The target was an archaeal protein annotated as containing an LpdD-like chaperone-like domain, and the sequence used may represent only one domain of it. The binding site lay mainly on strands and loops near its N-terminus. The binder was a nanobody of 113 residues, numbered here sequentially along the chain and not by an antibody scheme.

Target sequence: MWFEGKGRTAVWCSLVKLGDGLVFCIGGGDETHIGAVSVAVPYKQKDNEWSVSTSTITLPYHRDDVLTRIMTEKVAKATGKVVVAVGGVHLEGAARNEIDEVVRNMEKLAERVAAELRTSVATDTVK

Starting nanobody: EVQLVESGGGVVQPGGSLRLSCVASRISYEIKLAAWYRQTPGNQRDWLATIDDSGDTGYADSVKGRFTVSRDNAKNTVYLQMNSLRPEDTALYYCRDMERGYWGQGTLVTVSS

Modelled complex:
């Protein structure tokens, strides 16, 4: 597993390989819940860089689609693999700055995970 | 029916040390992401430290440099080493499984002269 951040705004993820694809559970905050699911499908458009096409299902009254999209898009772009992320973060009575910090922490987490998995594609090692 | 069990609390003088332990009630239960919290009367539980299954750690500023979280995967145990204890560290200390959301019962630490 990986985590990023301090206190109430910390986020975490776990990874399961599914064939050539990657499945993440994401959580954090005061409680974890299922608030969204995203899938990112990599493709090459030009410039030999991966692009991604993302589809997201959001449960009613949840804004966790931002978090699942961040994870899937960052990791799929870095690895060239199909990536799924499911989960979400609940913050009781959250202020706007706390919501923004959760998003920033997920961005940092996804960047770290993407960097680690890019390296492990050569070694076939995951966490 | 997994329970997290904290131990190692007690009474200690300022400047002293304690080591808290957290275990799951079932040997096959793995705590992949553990955190320590503390609570004083009339206040919310405050986050102190987190450790993941790779051994990466994070600390609250109030305890950084004094407290160390660690784990022994062979014993399925998470530790909190508390050094240079102060009267304001007096609290009920909790272990939490962050993935599953489970809490322990708490262990009391009293720092008094």
């Amino acid at each position: 597993m990986w985590f990023e951040g301090k206190g109430r705004t910390a986020v975490w993820c776990s990874l399961v390989k599914l064939g050539d694809g990657l499945v993440f559970c994401i959580g954090g905050g005061d409680e974890t819940h299922i608030g969204a699911v995203s899938v990112a499908v990599p493709y090459k458009q030009k410039d030999n860089e991966w692009s991604v096409s993302t589809s997201t299902i959001t449960l009613p009254y949840h804004r966790d689609d931002v978090l699942t999209r961040i994870m899937t898009e960052k990791v799929a772009k870095a690895t060239g693999k199909v990536v799924v992320a499911v989960g979400g973060v609940h913050l009781e009575g959250a202020a706007r700055n706390e919501i923004d910090e959760v998003v920033r922490n997920m961005e940092k987490l996804a960047e770290r995970v993407a960097a680690e998995l890019r390296t492990s594609v050569a070694t076939d090692t995951v966490k | 029916e997994v329970q997290l069990v904290e131990s190692g609390g007690g009474v200690v003088q300022p400047g002293g040390s304690l080591r808290l332990s957290c275990v799951a009630s079932r040997i096959s239960y793995e705590i992949k992401l553990a955190a320590w919290y503390r609570q004083t009367p009339g206040n919310q539980r405050d986050w102190l430290a987190t450790i993941d299954d790779s051994g990466d750690t994070g600390y609250a500023d109030s305890v950084k440099g004094r407290f160390t979280v660690s784990r022994d995967n062979a014993k399925n145990t998470v530790y909190l080493q508390m050094n240079s204890l102060r009267p304001e560290d007096t609290a009920l200390y909790y272990c939490r499984d962050m993935e599953r959301g489970y809490w322990g019962q708490g262990t009391l630490v009293t720092v008094s002269s």

All structures and outcomes were computed by structure prediction, and none was measured in an assay. Each variant was made from the running best and compared with it.

The first variant put glutamine in place of the binder's CDR3 residue Glu99, which packed against the target's Met1 and Trp12. Predicted affinity decreased. No reliable pose emerged, so the cost of removing the charge could not be traced to a particular contact.

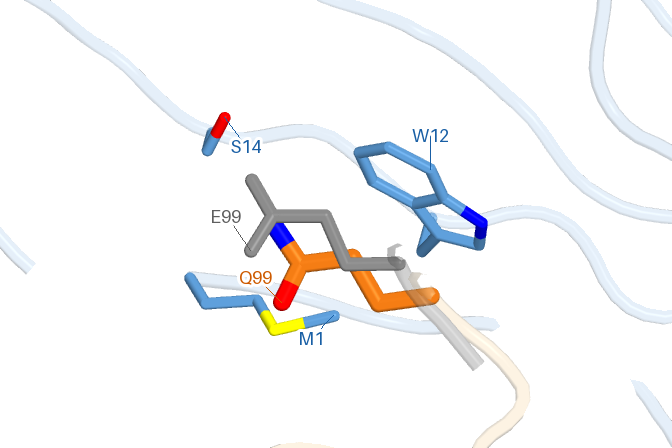
Glutamine in place of Glu99 near target Met1, Trp12 and Ser14, with the old side chain gray, the new one orange and target residues blue. The close-ups each come from a single predicted structure, whose polar contacts are dashed; only those that persist from model to model count as bonds in the text.

Phenylalanine in place of Leu33 was then combined with leucine in place of Glu99. Leu33, in CDR1, lay against the target's Met1, Phe3 and Trp12. The variant scored far below the starting design and could not be placed with confidence. Both mutations increased hydrophobicity, which suggested that this alone did not satisfy the nonpolar patch.

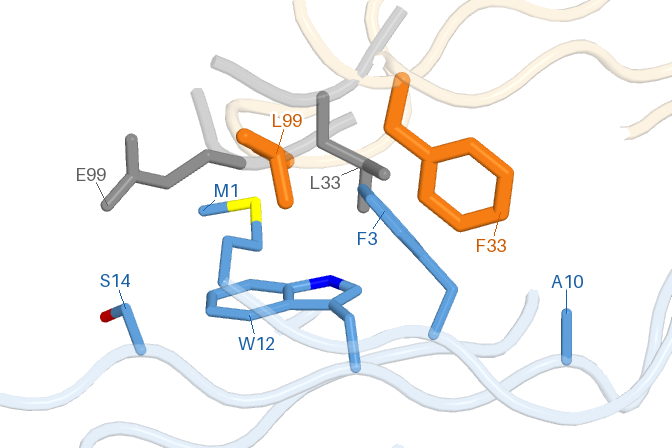
Phenylalanine at 33 and leucine at 99, with target Met1, Phe3 and Trp12.

Another variant carried threonine in place of Leu33 and serine in place of Thr57, a CDR2 residue that only grazed the target's Phe3. Computed binding fell steeply, and the pose was again uncertain. A short, polar threonine would probably cover the patch less well than leucine, although the two mutations were not separated.

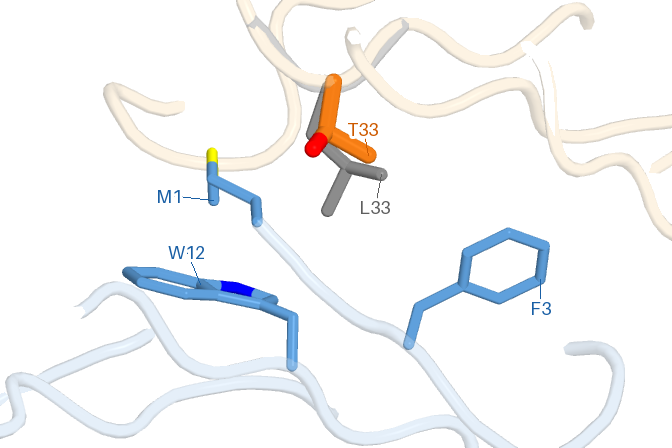
Threonine at 33, laid onto the earlier pose, near target Met1, Phe3 and Trp12.

Glutamate was next tried in place of Gly58, which had little contact with the target's Phe3. Predicted affinity increased, and this became the running best. Glu58, in CDR2, packed against the target's Phe3 and Lys6 and formed a salt bridge with the lysine. The likely benefit was a side chain where there had been none, offering methylene groups to the ring and an opposite charge to the amine.

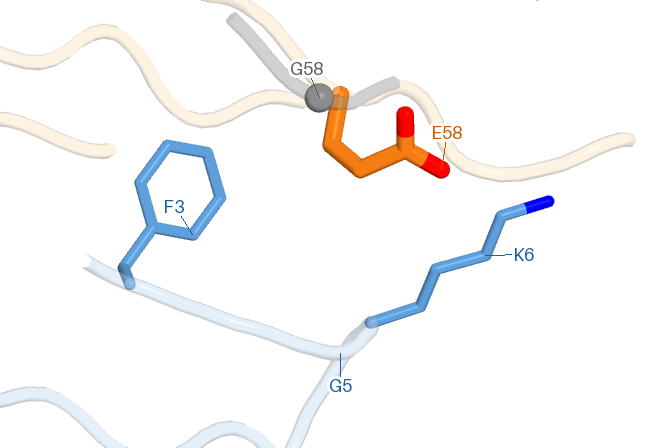
Glutamate at 58, with target Phe3, Gly5 and Lys6.

On that background, tyrosine in place of Asp56 was paired with glutamine in place of Glu99. Asp56, initially salt-bridged to the target's Lys127, now only brushed Phe3, while Glu99 still met Met1 and Trp12. The variant scored above the running best, and both mutations were kept. Tyr56 packed on Phe3, and Gln99 retained both of the glutamate's contacts. Since glutamine alone had been unfavorable, aromatic packing by the tyrosine was the more plausible source of the gain, but the background had also changed.

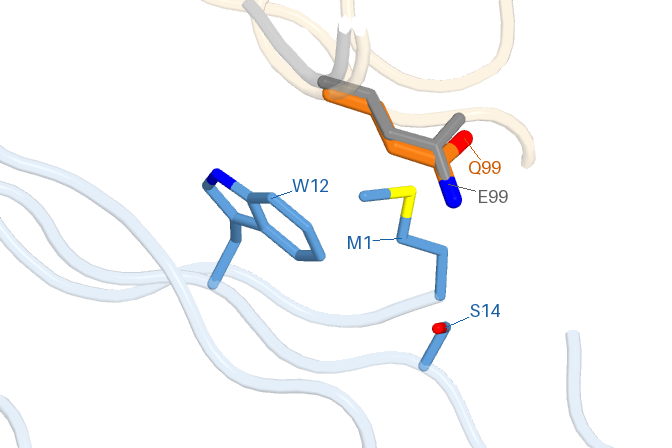
Glutamine at 99, with target Met1, Trp12 and Ser14.

Two further CDR2 mutations followed: tryptophan in place of Asp52, which rested on the target's Phe3, and glutamine in place of Tyr59, which skirted Lys6. This design was predicted to bind much worse and had no dependable pose. The indole may have been too large for the space beside Phe3, or the tyrosine may have supported the nanobody's own fold.

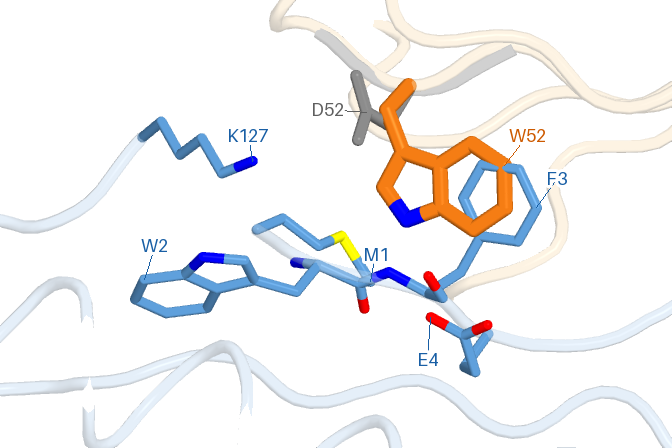
Tryptophan at 52, laid onto the earlier pose, near target Met1, Phe3 and Lys127.

Phenylalanine in place of Leu33, the residue contacting the target's Met1, Phe3 and Trp12, was retried with threonine in place of Ile51, which scarcely reached Phe3. Computed binding dropped sharply, leaving no trustworthy pose. Leu33 had now been exchanged for both larger and smaller residues in poorly scoring variants, suggesting a close fit, although a second mutation was always present.

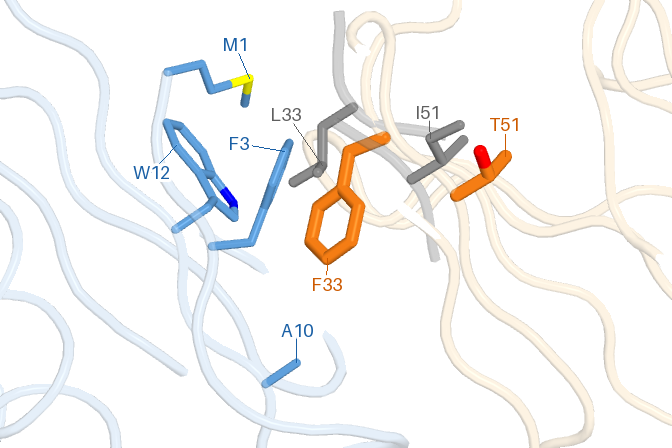
Phenylalanine at 33 and threonine at 51, with target Met1, Phe3 and Trp12.

Leucine in place of Lys32 altered a CDR1 residue that packed against the target's Met1. Predicted affinity was essentially unchanged, and the lysine was retained. Leucine made the same contact, so the methionine probably needed only an aliphatic surface, which either side chain could provide.

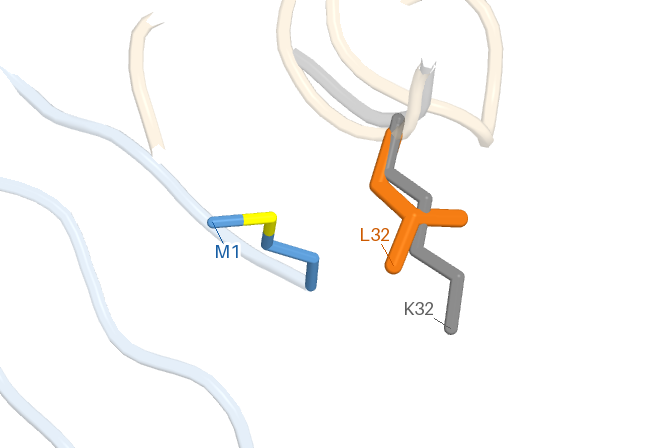
Leucine at 32 beside target Met1.

Proline in place of Ser54 was tested with leucine in place of Tyr59. The original residues made only glancing contact with the target's Lys127 and Lys6, respectively. The pair scored well below the running best, by a large margin. Pro54 grazed Met1 and Leu59 still grazed Lys6, so the contacts did not explain the loss. Proline may have strained CDR2, or Tyr59 may have had a structural role.

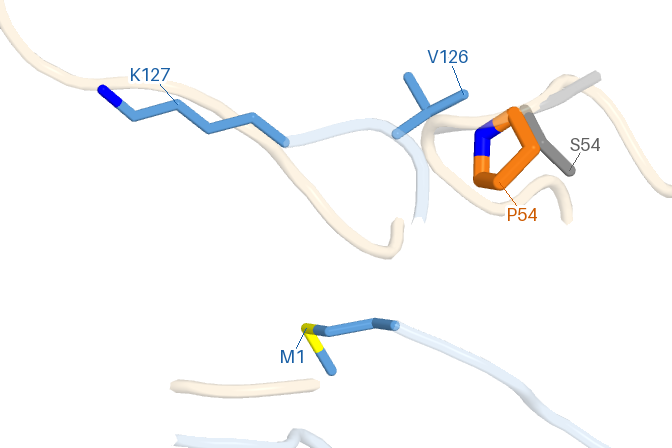
Proline at 54, with target Met1, Val126 and Lys127.

The next variant had phenylalanine in place of Thr50, a CDR2 residue packed on the target's Phe3, and tryptophan in place of Gln99, which lay against Met1 and Trp12. Predicted affinity decreased greatly, and the binder could not be positioned reliably. Either large ring could have crowded a surface that was already in contact.

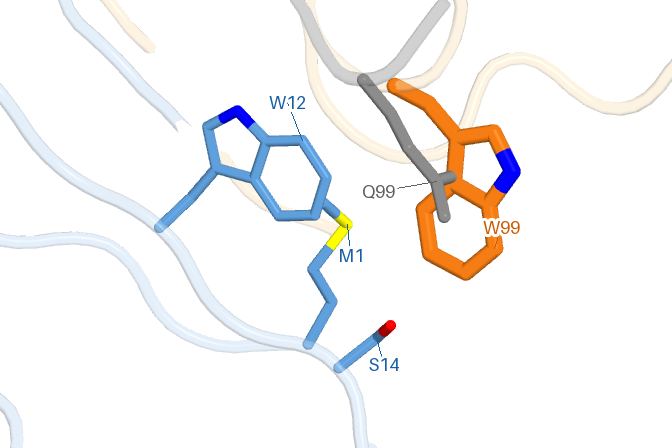
Tryptophan at 99, laid onto the earlier pose, near target Met1, Trp12 and Ser14.

Alanine in place of Asp52 was combined with serine in place of Thr57. The aspartate packed on the target's Phe3, whereas the threonine hardly met it. Computed binding went up, and both mutations entered the running best. Ala52 still packed on Phe3, and Ser57 remained marginal. A methyl group may have spared the cost of burying a carboxylate against the ring, without the bulk of tryptophan, but neither mutation was tested alone.

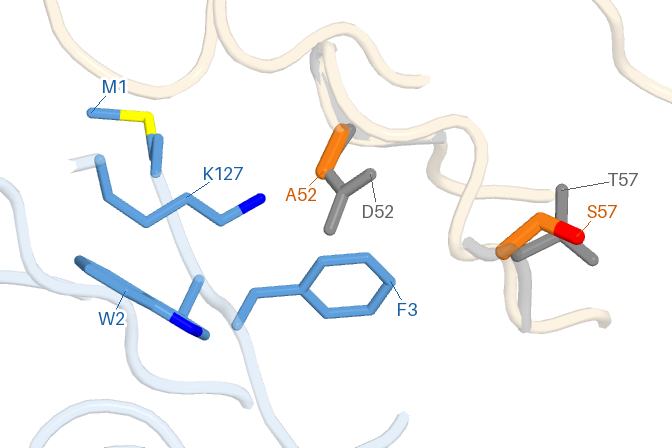
Alanine at 52 and serine at 57, with target Met1, Phe3 and Lys127.

Proline was then put in place of Thr50, beside the target's Phe3, and serine in place of Arg96, a CDR3 residue hydrogen-bonded to the backbone of the target's Asp30. The result scored far below the running best. Pro50 still packed on Phe3, but Ser96 made no lasting contact. Serine was presumably too short to reach Asp30, and proline may also have distorted the binder's backbone.

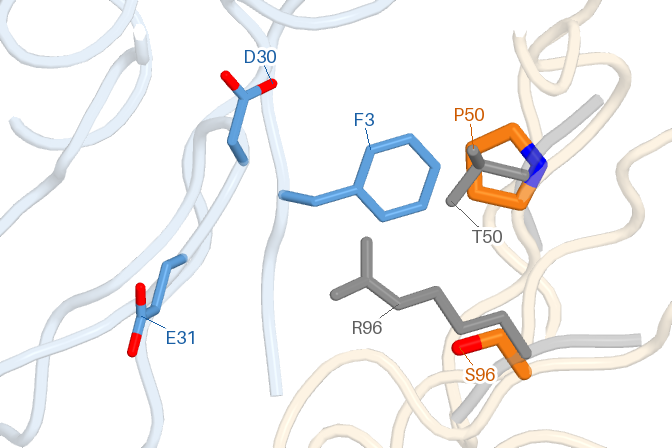
Proline at 50 and serine at 96, with target Phe3, Asp30 and Glu31.

Phenylalanine in place of Asp53 accompanied tryptophan in place of Tyr56. Asp53 hydrogen-bonded to the backbone of the target's Met1, and Tyr56 by then packed on both Phe3 and Arg112. The variant was predicted to bind worse. Trp56 kept both contacts and the binder's Lys32 gained packing on Met1, but Phe53 had no stable partner. The lost hydrogen bond, which a phenyl ring cannot replace, was the likeliest cause.

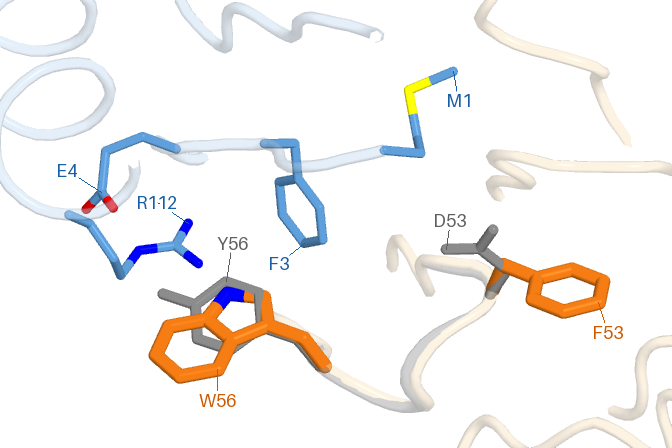
Tryptophan at 56 and phenylalanine at 53, with target Met1, Phe3 and Arg112.

In CDR1, threonine in place of Ser28 was joined by leucine in place of Lys32. Ser28 had no persistent contact, and Lys32 only brushed the target's Met1 in this background. Computed binding stayed about level, and neither mutation was adopted. Thr28 remained uninvolved, while Leu32 packed on the target's Met1 and Lys127, added contacts that apparently contributed little.

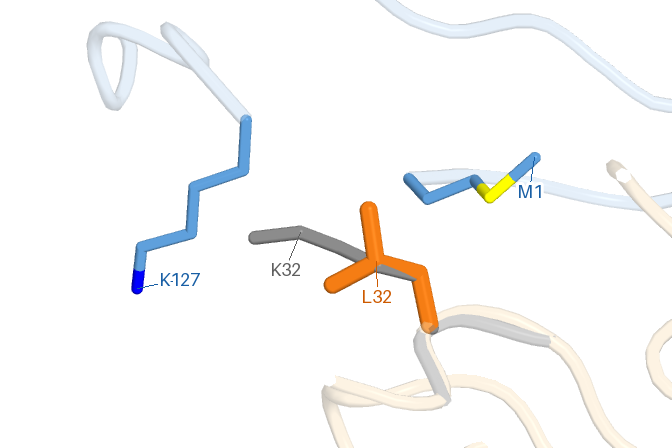
Leucine at 32, with target Met1 and Lys127.

Valine in place of Leu33 and aspartate in place of Thr50 changed two residues that packed on the target's Phe3, with Leu33 also covering Met1 and Trp12. Predicted affinity fell heavily, and no convincing pose was found. Valine may have left a gap, and aspartate would have brought a charge against the aromatic ring.

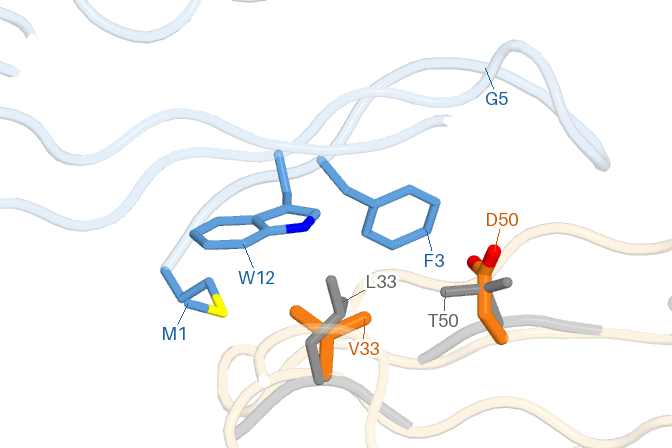
Valine at 33 and aspartate at 50, laid onto the earlier pose, near target Met1, Phe3 and Trp12.

Leucine in place of Thr50, the neighbor of the target's Phe3, was also tested alone. It was predicted to bind far worse. Leu50 still packed on Phe3, but the hydrogen bond from the binder's Asp53 to the Met1 backbone disappeared. The longer side chain may have nudged the binder out of position. Together with the phenylalanine, proline and aspartate variants, this suggested a need for threonine's particular shape and polarity.

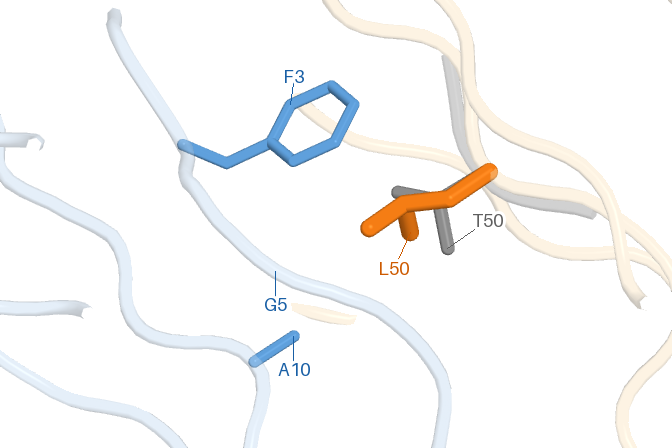
Leucine at 50, with target Phe3, Gly5 and Ala10.

Leucine was introduced in place of both Ile51 and Ser57, each at the fringe of the target's Phe3. Computed binding went down. Both leucines remained marginal and the binder's Lys32 gained packing on Met1, so the contacts offered no explanation.

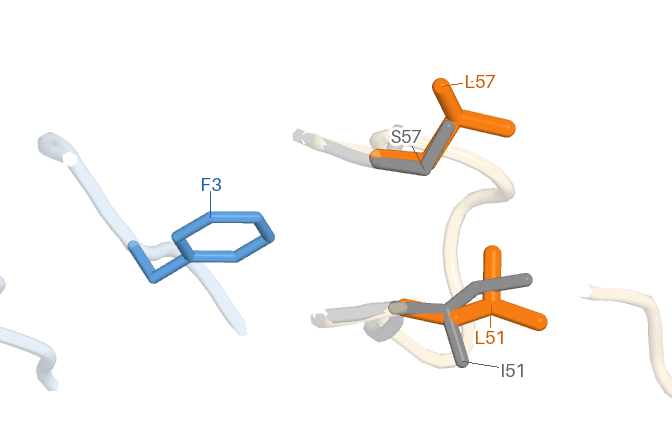
Leucines at 51 and 57 near target Phe3.

The best design overall therefore carried Ala52, Tyr56, Ser57, Glu58 and Gln99. It scored far above the starting nanobody, and its interface was predicted with confidence.

Final nanobody: EVQLVESGGGVVQPGGSLRLSCVASRISYEIKLAAWYRQTPGNQRDWLATIADSGYSEYADSVKGRFTVSRDNAKNTVYLQMNSLRPEDTALYYCRDMQRGYWGQGTLVTVSS

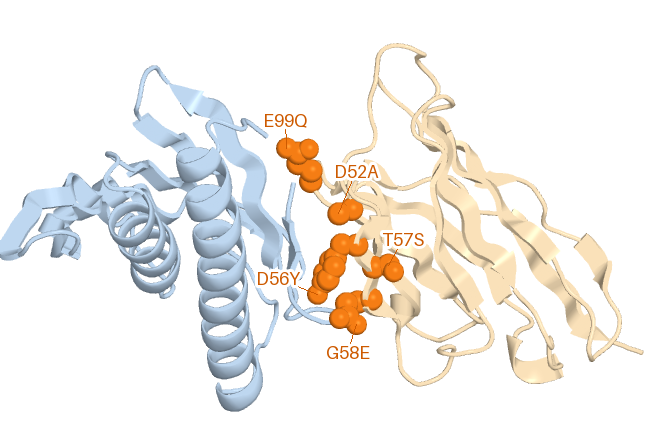
The final complex, with the target pale blue, the binder pale orange and side chains that differ from the start as orange spheres.

The predictions favored a binder fitted closely around the target's Met1, Phe3 and Trp12. Leucine at binder position 33 contacted all three, and glutamine at 99 covered Met1 and Trp12. Phe3 was best surrounded by threonine at 50, a small nonpolar residue at 52, glutamate at 58 and a tyrosine at 56 that also reached the target's Arg112. The binder's Asp53 and Arg96 supplied hydrogen bonds to the backbone of Met1 and Asp30.

The target's Lys6 suited acidic partners. The binder's framework Asp61 formed a salt bridge with it, while Glu58 and framework Trp47 packed against it, although Glu58's own salt bridge was not evident in the final model and the binder's Lys64 left a like charge nearby. Position 32 accepted lysine or leucine. The predictions argued most directly against replacing Thr50 and, on the evidence of paired mutations, against changing Leu33 or Tyr59, placing bulky rings at 52 or 99, or giving up either backbone hydrogen bond.